Interviewer: The starting design is a nanobody against a MmcQ/YjbR family DNA-binding protein from Microbacteriaceae.

The target sequence is MSVDQDNDVLVTSDGLRARGRLFAFMDGNDLVVALPEARARDLIQRAVGYEFEATGHPGRAWVRIRDRQLWSELAREAHEYVGEPPVGGDS

The nanobody sequence is DVQLVESGGGLVQPGGSLRLSCAASESIFRGSLMAWYRQGPGEQRELVAVIITESLALYADSVKGRFTISRDNAKNMVYLLMSNLRPEDTAVYYCNRLQGEPWGQGTQVTVSS

Folding the sequences together gives this model.
Amino acid sequence: MSVDQDNDVLVTSDGLRARGRLFAFMDGNDLVVALPEARARDLIQRAVGYEFEATGHPGRAWVRIRDRQLWSELAREAHEYVGEPPVGGDS
Amino acid sequence: DVQLVESGGGLVQPGGSLRLSCAASESIFRGSLMAWYRQGPGEQRELVAVIITESLALYADSVKGRFTISRDNAKNMVYLLMSNLRPEDTAVYYCNRLQGEPWGQGTQVTVSS
């Protein structure tokens, strides 16, 4: 009895993961997404998104999105973000 | 009036295929991330697939390459095409908004010889 495979990455109560990295989940009736810091700050400054503290995922800017019409596009952005190579490296 | 109606389940042999359907009210469907979940005997409900945009979906690793989620926005329908089914895919399958409530009754898929 072991859940040592990638199957634990998609626990239904935890939200959406890409390559094991959580990038979107629901908090109450709002979508919370992981975005690059500059993008998240822009959304918050425009009052489109709201700051969210996700202590389990340090180093990421989490943004609460209440407007459902933005959910699909921002979830897509978050998926692309967490699937990208590490920032700041040239190879 | 929140309506989520799953259908298309059944008994199939290993290697078989099924297409599940989910009818959702427009108030649930519009703008929402729609998903399929499943719950096997004695297990917690788990996310199987989510459709983010018309052309972008994510899948649990256990079903990648075998399952395809799609949506028909004109009919407020979400589909799950399941191929190459295995006994471990046996479960009640549910659709919903991502982490939404309440749940429908689900549709039973049983993969057995």
């Amino acid at each position: 009895m072991s859940v040592d495979q990638d199957n634990d990455v998609l626990v239904t109560s935890d939200g959406l993961r890409a390559r094991g990295r959580l990038f979107a989940f629901m908090d109450g009736n709002d979508l919370v997404v992981a975005l690059p810091e500059a993008r998240a700050r822009d959304l918050i400054q425009r009052a489109v998104g709201y700051e969210f503290e996700a202590t389990g995922h340090p180093g990421r800017a989490w943004v609460r999105i209440r407007d459902r019409q933005l959910w699909s596009e921002l979830a897509r952005e978050a998926h692309e973000y967490v699937g990208e190579p590490p920032v700041g490296g040239d190879s | 009036d929140v309506q989520l109606v799953e259908s298309g389940g059944g008994l199939v042999q290993p290697g078989g295929s099924l297409r599940l359907s989910c009818a959702a009210s427009e108030s649930i469907f519009r703008g929402s991330l729609m998903a399929w979940y499943r719950q096997g005997p004695g297990e917690q409900r788990e996310l199987v697939a989510v459709i983010i945009t018309e052309s972008l979906a994510l899948y649990a690793d256990s079903v990648k390459g075998r399952f395809t989620i799609s949506r028909d926005n004109a009919k407020n329908m979400v589909y799950l095409l399941m191929s190459n089914l295995r006994p471990e895919d046996t479960a009640v399958y549910y659709c919903n908004r991502l982490q939404g409530e309440p749940w429908g009754q689900g549709t039973q898929v049983t993969v057995s010889s």

Numbering sequentially along each chain, how does the nanobody sit?

Designer: All structures and effects on binding here are computed predictions, not measurements. The nanobody covers a helix and neighbouring strands of the target. Its CDR1 residue Leu33 rests against target Leu31, Ser72 and Ala75. In CDR2, Ile52 contacts target Phe23, Ala75 and Arg76 and makes a backbone hydrogen bond to Ser72, with binder Val50, Thr53, Leu56 and Leu58 adding contacts around it. In CDR3, Leu98 meets target Leu16 and Met26, Gln99 also touches Met26, and Arg97 lies against target Arg68.

Interviewer: What does I52L do in CDR2?

Designer: It scores below the starting design. Isoleucine fits among target Phe23, Ala75 and Arg76, but with leucine no reliable pose emerges. The two are the same size and branch at different carbons, so shape probably matters here.

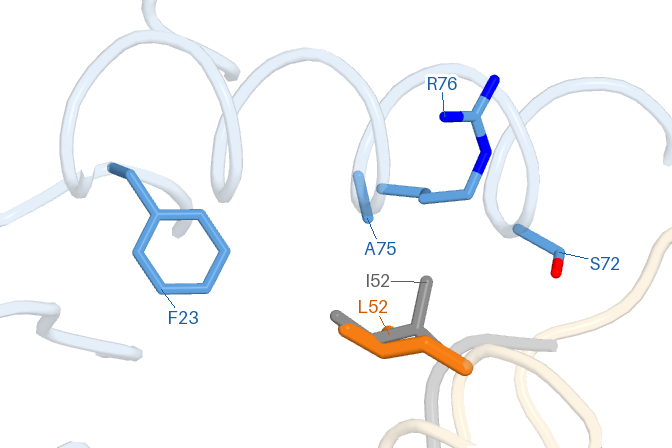
I52L near target Phe23, Ser72, Ala75 and Arg76, with the old side chain gray, the new one orange and target residues blue. Each close-up shows one of several predicted models, with close polar atoms joined by dashes; only those that persist from model to model count as bonds in the text.

Interviewer: And R97A, in CDR3?

Designer: This variant also scores below the start. Removing a positive charge beside target Arg68 might be expected to relieve repulsion, yet the placement becomes uncertain. The arginine's contact may be worth more than its charge costs.

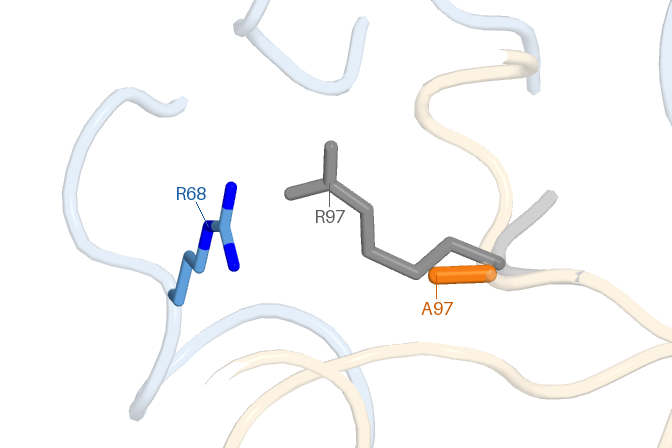
R97A laid onto the earlier design's pose, with target Arg68.

Interviewer: How does G31S fare in CDR1?

Designer: Below the start. Binder Gly31 only grazes target Arg68, Trp71 and Ser72, but serine leaves the pose unsettled. The loop may need glycine's backbone freedom or its lack of a side chain.

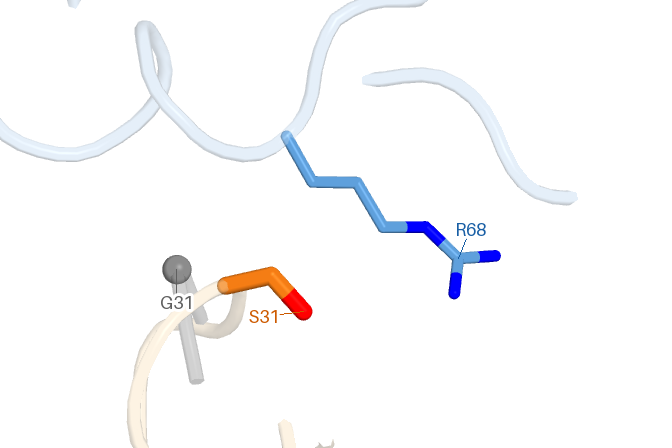
G31S beside target Arg68.

Interviewer: What about R97W?

Designer: It falls below the start too. Tryptophan could in principle stack on target Arg68, yet it yields no dependable pose. Neither a small nor an aromatic side chain stands in for the binder's arginine.

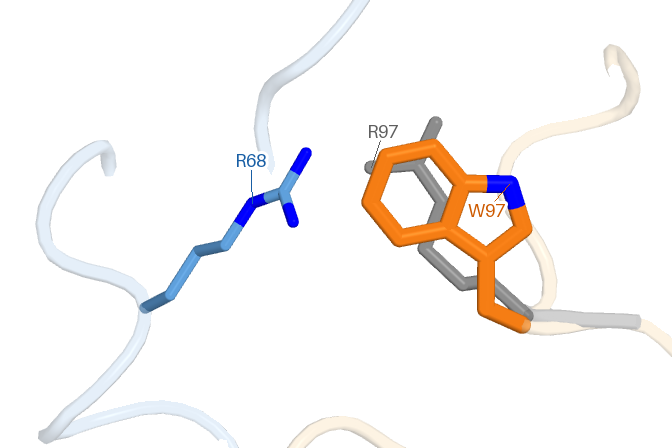
R97W laid onto the earlier design's pose, with target Arg68.

Interviewer: And S32K, in CDR1?

Designer: That scores below the start. Serine just brushes target Arg68 and Trp71, and with lysine the binding mode is unclear. A long, positive side chain may be unwelcome so near Arg68.

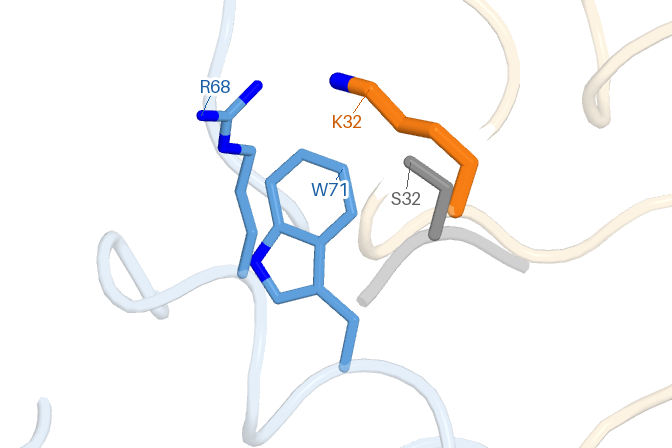
S32K near target Arg68 and Trp71.

Interviewer: What comes of L58D in CDR2?

Designer: The variant lands below the start, without a convincing placement. Leucine lies against the rings of target Phe23 and His79, and burying a charge in this largely nonpolar area is probably costly.

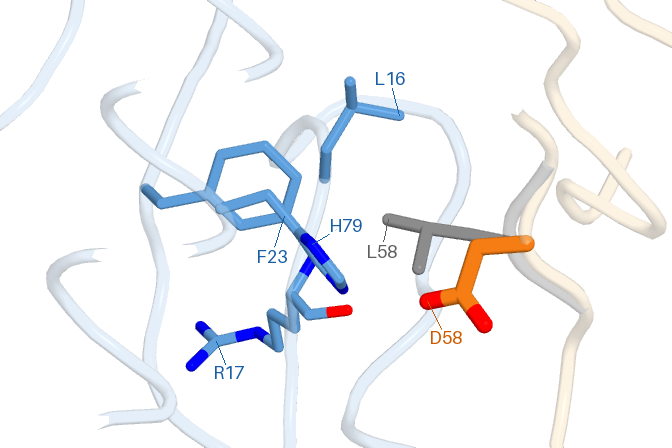
L58D laid onto the earlier design's pose, with target Leu16, Arg17, Phe23 and His79.

Interviewer: How about L98Y in CDR3?

Designer: It scores far above the start and becomes the best design so far, so later variants carry it. Tyrosine keeps leucine's partners, target Leu16 and Met26. That alone doesn't explain the gain, though a broad ring plausibly covers this hydrophobic patch more fully.

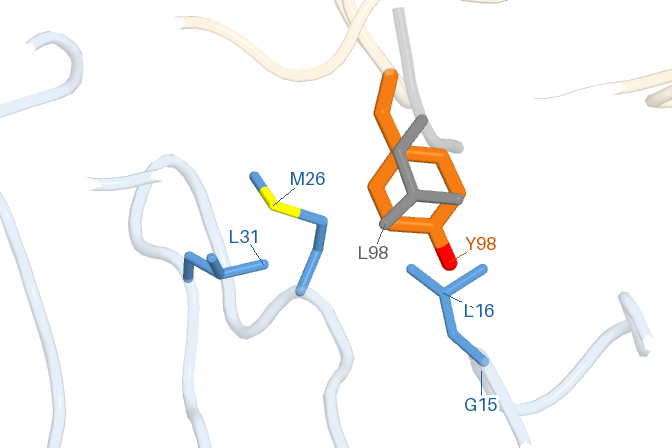
L98Y with target Gly15, Leu16, Met26 and Leu31.

Interviewer: What does I52L do on that background?

Designer: It scores below the best design so far. This time there is a pose to read. Leucine keeps target Phe23, Ala75 and the backbone hydrogen bond to Ser72, but loses isoleucine's packing against Ser72 and Arg76. Isoleucine's branching seems to follow the helix better.

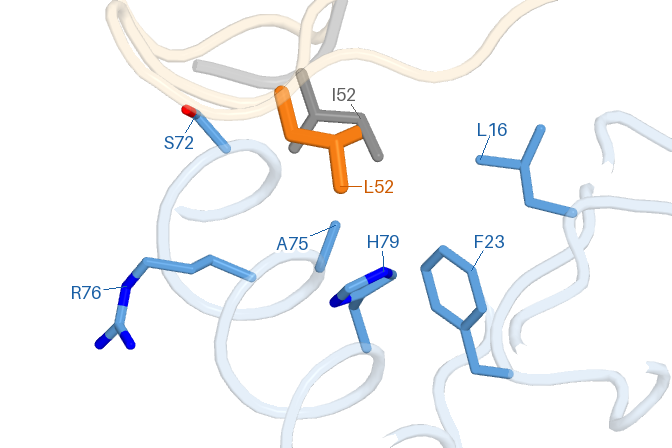
I52L with target Leu16, Phe23, Ser72, Ala75, Arg76 and His79.

Interviewer: And L33F in CDR1?

Designer: Far below the best design so far. The ring retains target Leu31 and Ala75, gives up Ser72, and reaches Leu16 and Trp71. Elsewhere, binder Gly31 loses a backbone hydrogen bond with target Ser72, and binder Ile52 and Thr53 both lose target Arg76. The extra bulk appears to lever the loops off the helix.

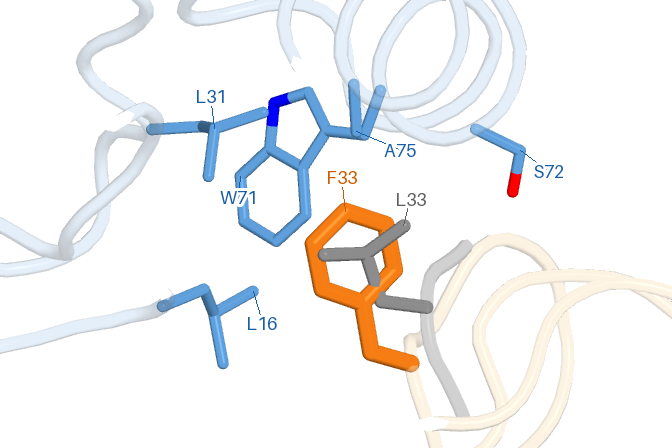
L33F among target Leu16, Leu31, Trp71, Ser72 and Ala75.

Interviewer: What happens with R97G?

Designer: It drops far below the best design so far. Glycine has no side chain to lay against target Arg68, and no trustworthy pose remains. Every replacement tried here loses ground, and the contacts don't fully say why. The arginine may also help shape CDR3.

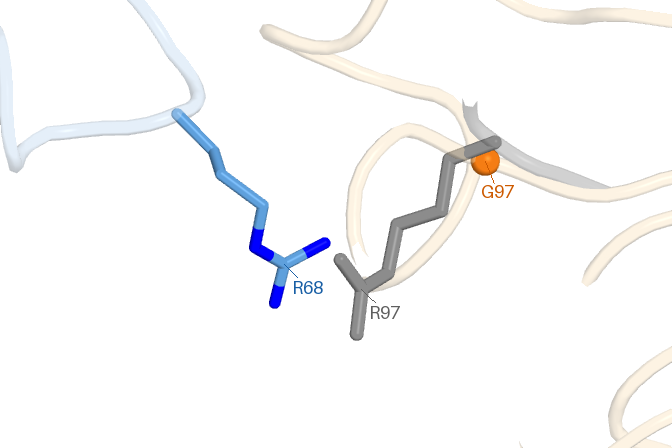
R97G laid onto the earlier design's pose, with target Arg68.

Interviewer: And Y98I?

Designer: That variant scores far below the best design so far. Tyrosine spans target Leu16 and Met26, whereas isoleucine leaves the complex poorly defined. Since leucine also trails tyrosine, the patch seems to need the ring's reach or flatness as well as hydrophobicity.

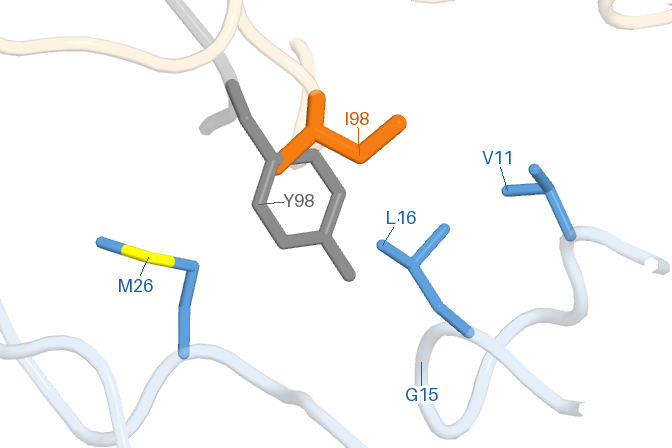
Y98I with target Val11, Gly15, Leu16 and Met26.

Interviewer: What does A57S do in CDR2?

Designer: It scores about level with the best design so far and isn't kept. Alanine scarcely reaches target Val9, and serine has no lasting contact. Binder Val50 picks up target Val11 and Leu16 while binder Leu33 loses target Ser72. The position looks peripheral.

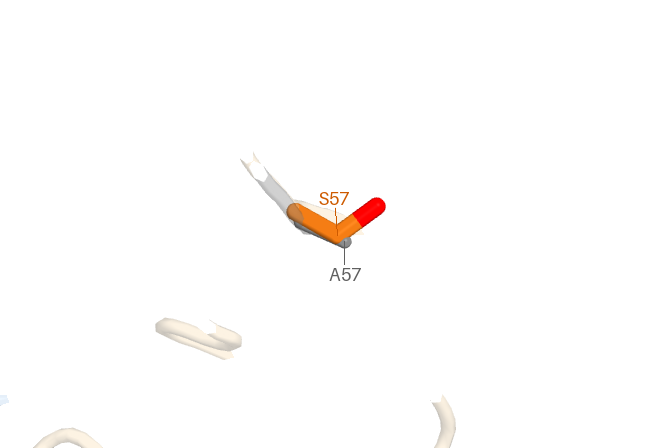
A57S, with no target residue close enough to be drawn.

Interviewer: How does G31D turn out?

Designer: It comes in far below the best design so far. In that design, binder Gly31 and target Ser72 share a backbone-to-backbone hydrogen bond. Aspartate gives no credible pose, despite the opposite charge of nearby target Arg68. Taken with serine, this suggests the close approach tolerates side chains poorly.

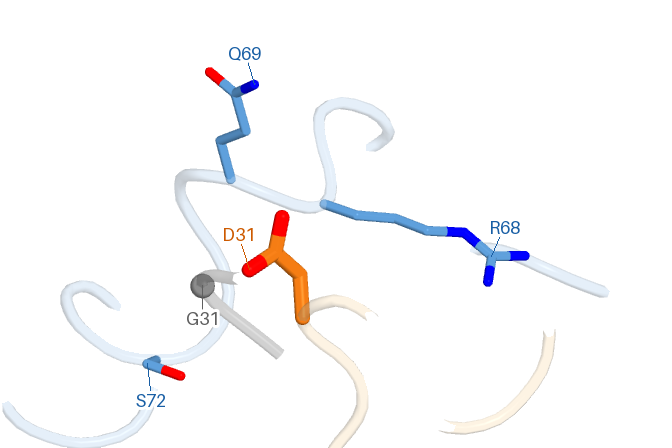
G31D near target Arg68, Gln69 and Ser72.

Interviewer: What about L56F in CDR2?

Designer: It scores far below the best design so far. Phenylalanine touches target Arg76 and His79 just as leucine does, but binder Ile52 loses target Phe23 and Arg76, and binder Leu33 loses target Ser72. The larger ring seems to unseat other parts of the interface.

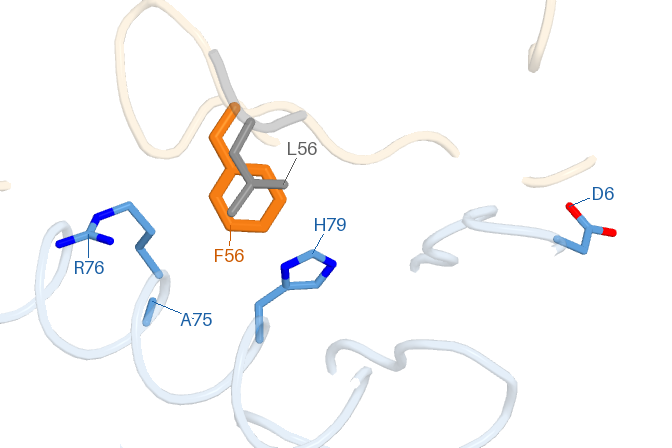
L56F with target Asp6, Ala75, Arg76 and His79.

Interviewer: And L56Y?

Designer: Also far below the best design so far. Where leucine rests on target Arg76 and His79, tyrosine leaves the placement in doubt. Both rings are probably too bulky here.

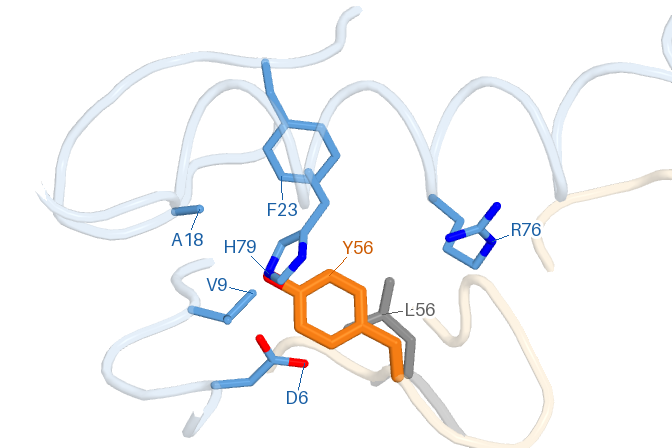
L56Y laid onto the earlier design's pose, with target Asp6, Val9, Ala18, Phe23, Arg76 and His79.

Interviewer: How does L33Y do?

Designer: It ends up far below the best design so far, with no firm pose. As with phenylalanine, the likely trouble is fitting a ring where leucine nestles among target Leu31, Ser72 and Ala75. Burying a hydroxyl could add to the cost.

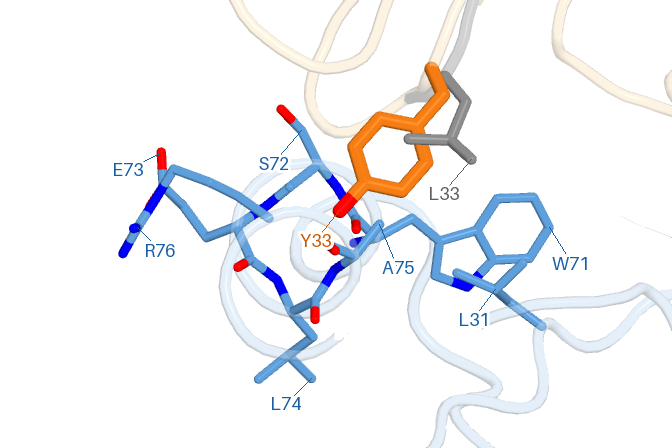
L33Y laid onto the earlier design's pose, with target Leu31, Trp71, Ser72, Glu73, Leu74, Ala75 and Arg76.

Interviewer: What is the effect of Q99G in CDR3?

Designer: It scores above the best design so far and is carried forward with L98Y. Glutamine leans on target Met26, which glycine hardly touches. However, binder Tyr98 now reaches target Leu31 and binder Val50 gains target Leu16, while binder Leu33 loses target Ser72. A smaller, more flexible neighbour may let the tyrosine settle deeper.

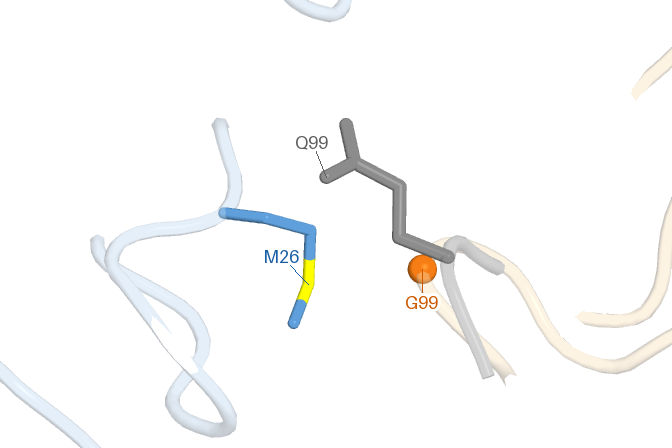
Q99G beside target Met26.

Interviewer: And I52Q?

Designer: That scores far below the best design so far. Isoleucine contacts target Phe23, Ser72, Ala75 and Arg76, while glutamine produces no stable placement. A polar amide probably suits this snug site poorly, and like leucine it lacks isoleucine's branch near the backbone.

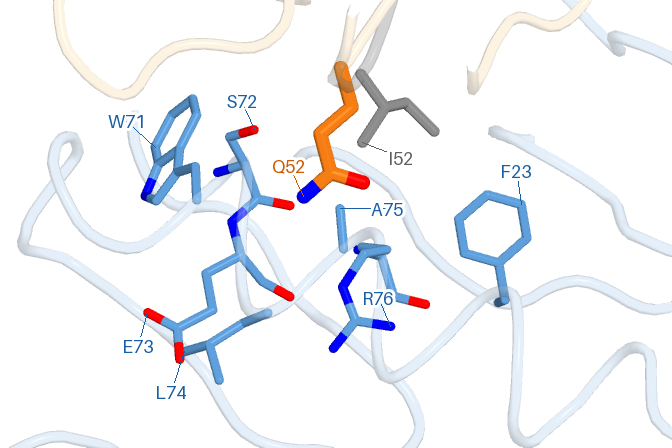
I52Q laid onto the earlier design's pose, with target Phe23, Trp71, Ser72, Glu73, Leu74, Ala75 and Arg76.

Interviewer: What does L58A give?

Designer: It scores above the best design so far and is kept. By now leucine sits against target Leu10, Leu16 and Phe23. Alanine trades these for Val9, and binder Ile52 loses packing against target Ser72 and Arg76, so side-chain contacts don't explain the gain. Alanine may let the backbones approach without introducing aspartate's charge: in this variant, binder Tyr59 makes backbone hydrogen bonds with target Val9 and Val11.

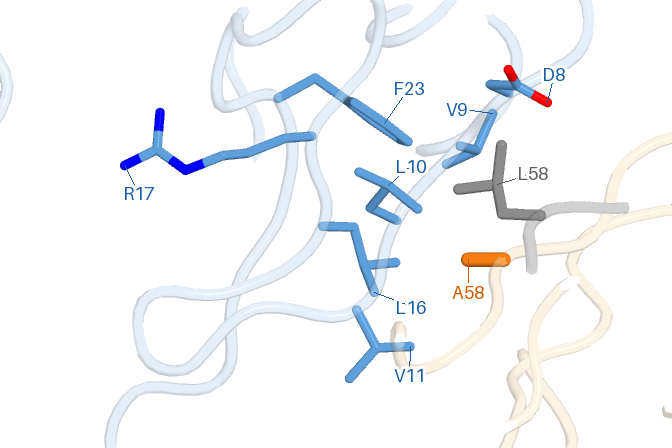
L58A with target Asp8, Val9, Leu10, Val11, Leu16, Arg17 and Phe23.

Interviewer: Which design is best overall?

Designer: L58A/L98Y/Q99G, which scores far above the start and has a confidently predicted interface.

Its sequence is DVQLVESGGGLVQPGGSLRLSCAASESIFRGSLMAWYRQGPGEQRELVAVIITESLAAYADSVKGRFTISRDNAKNMVYLLMSNLRPEDTAVYYCNRYGGEPWGQGTQVTVSS

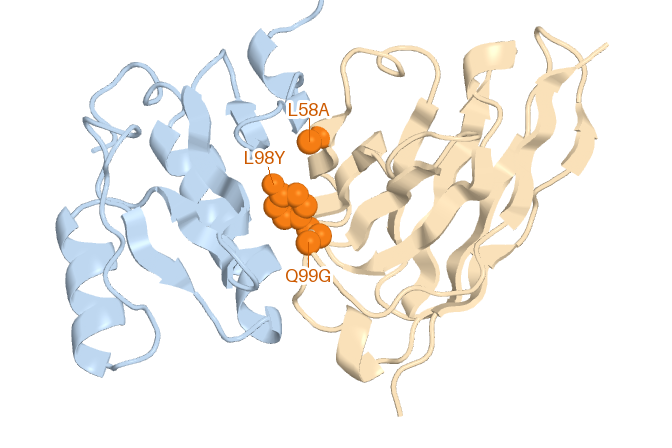
The whole final complex, with the target pale blue, the binder pale orange and side chains that differ from the start as orange spheres.

Interviewer: So what does this target want from a binder?

Designer: On the strands, the predictions favor an aromatic ring at binder position 98, where tyrosine covers target Leu16, Phe25, Met26 and Leu31, with glycine following at 99. They favor a small, uncharged residue at 58, beside the backbone pairing of binder Tyr59 with target Val9 and Val11.

Along the helix, they favor closely fitted aliphatic side chains on the binder: leucine at 33, isoleucine at 52 and leucine at 56. Glycine is preferred at 31, where the backbone bonds to target Trp71 and Ser72, and arginine at 97, despite the like charge of target Arg68.

They argue against rings at 33 and 56, side chains at 31, lysine at 32, leucine or glutamine at 52, aspartate at 58, and giving up the ring at 98. Added bulk is predicted to help over the strands' hydrophobic patch and to hurt against the helix.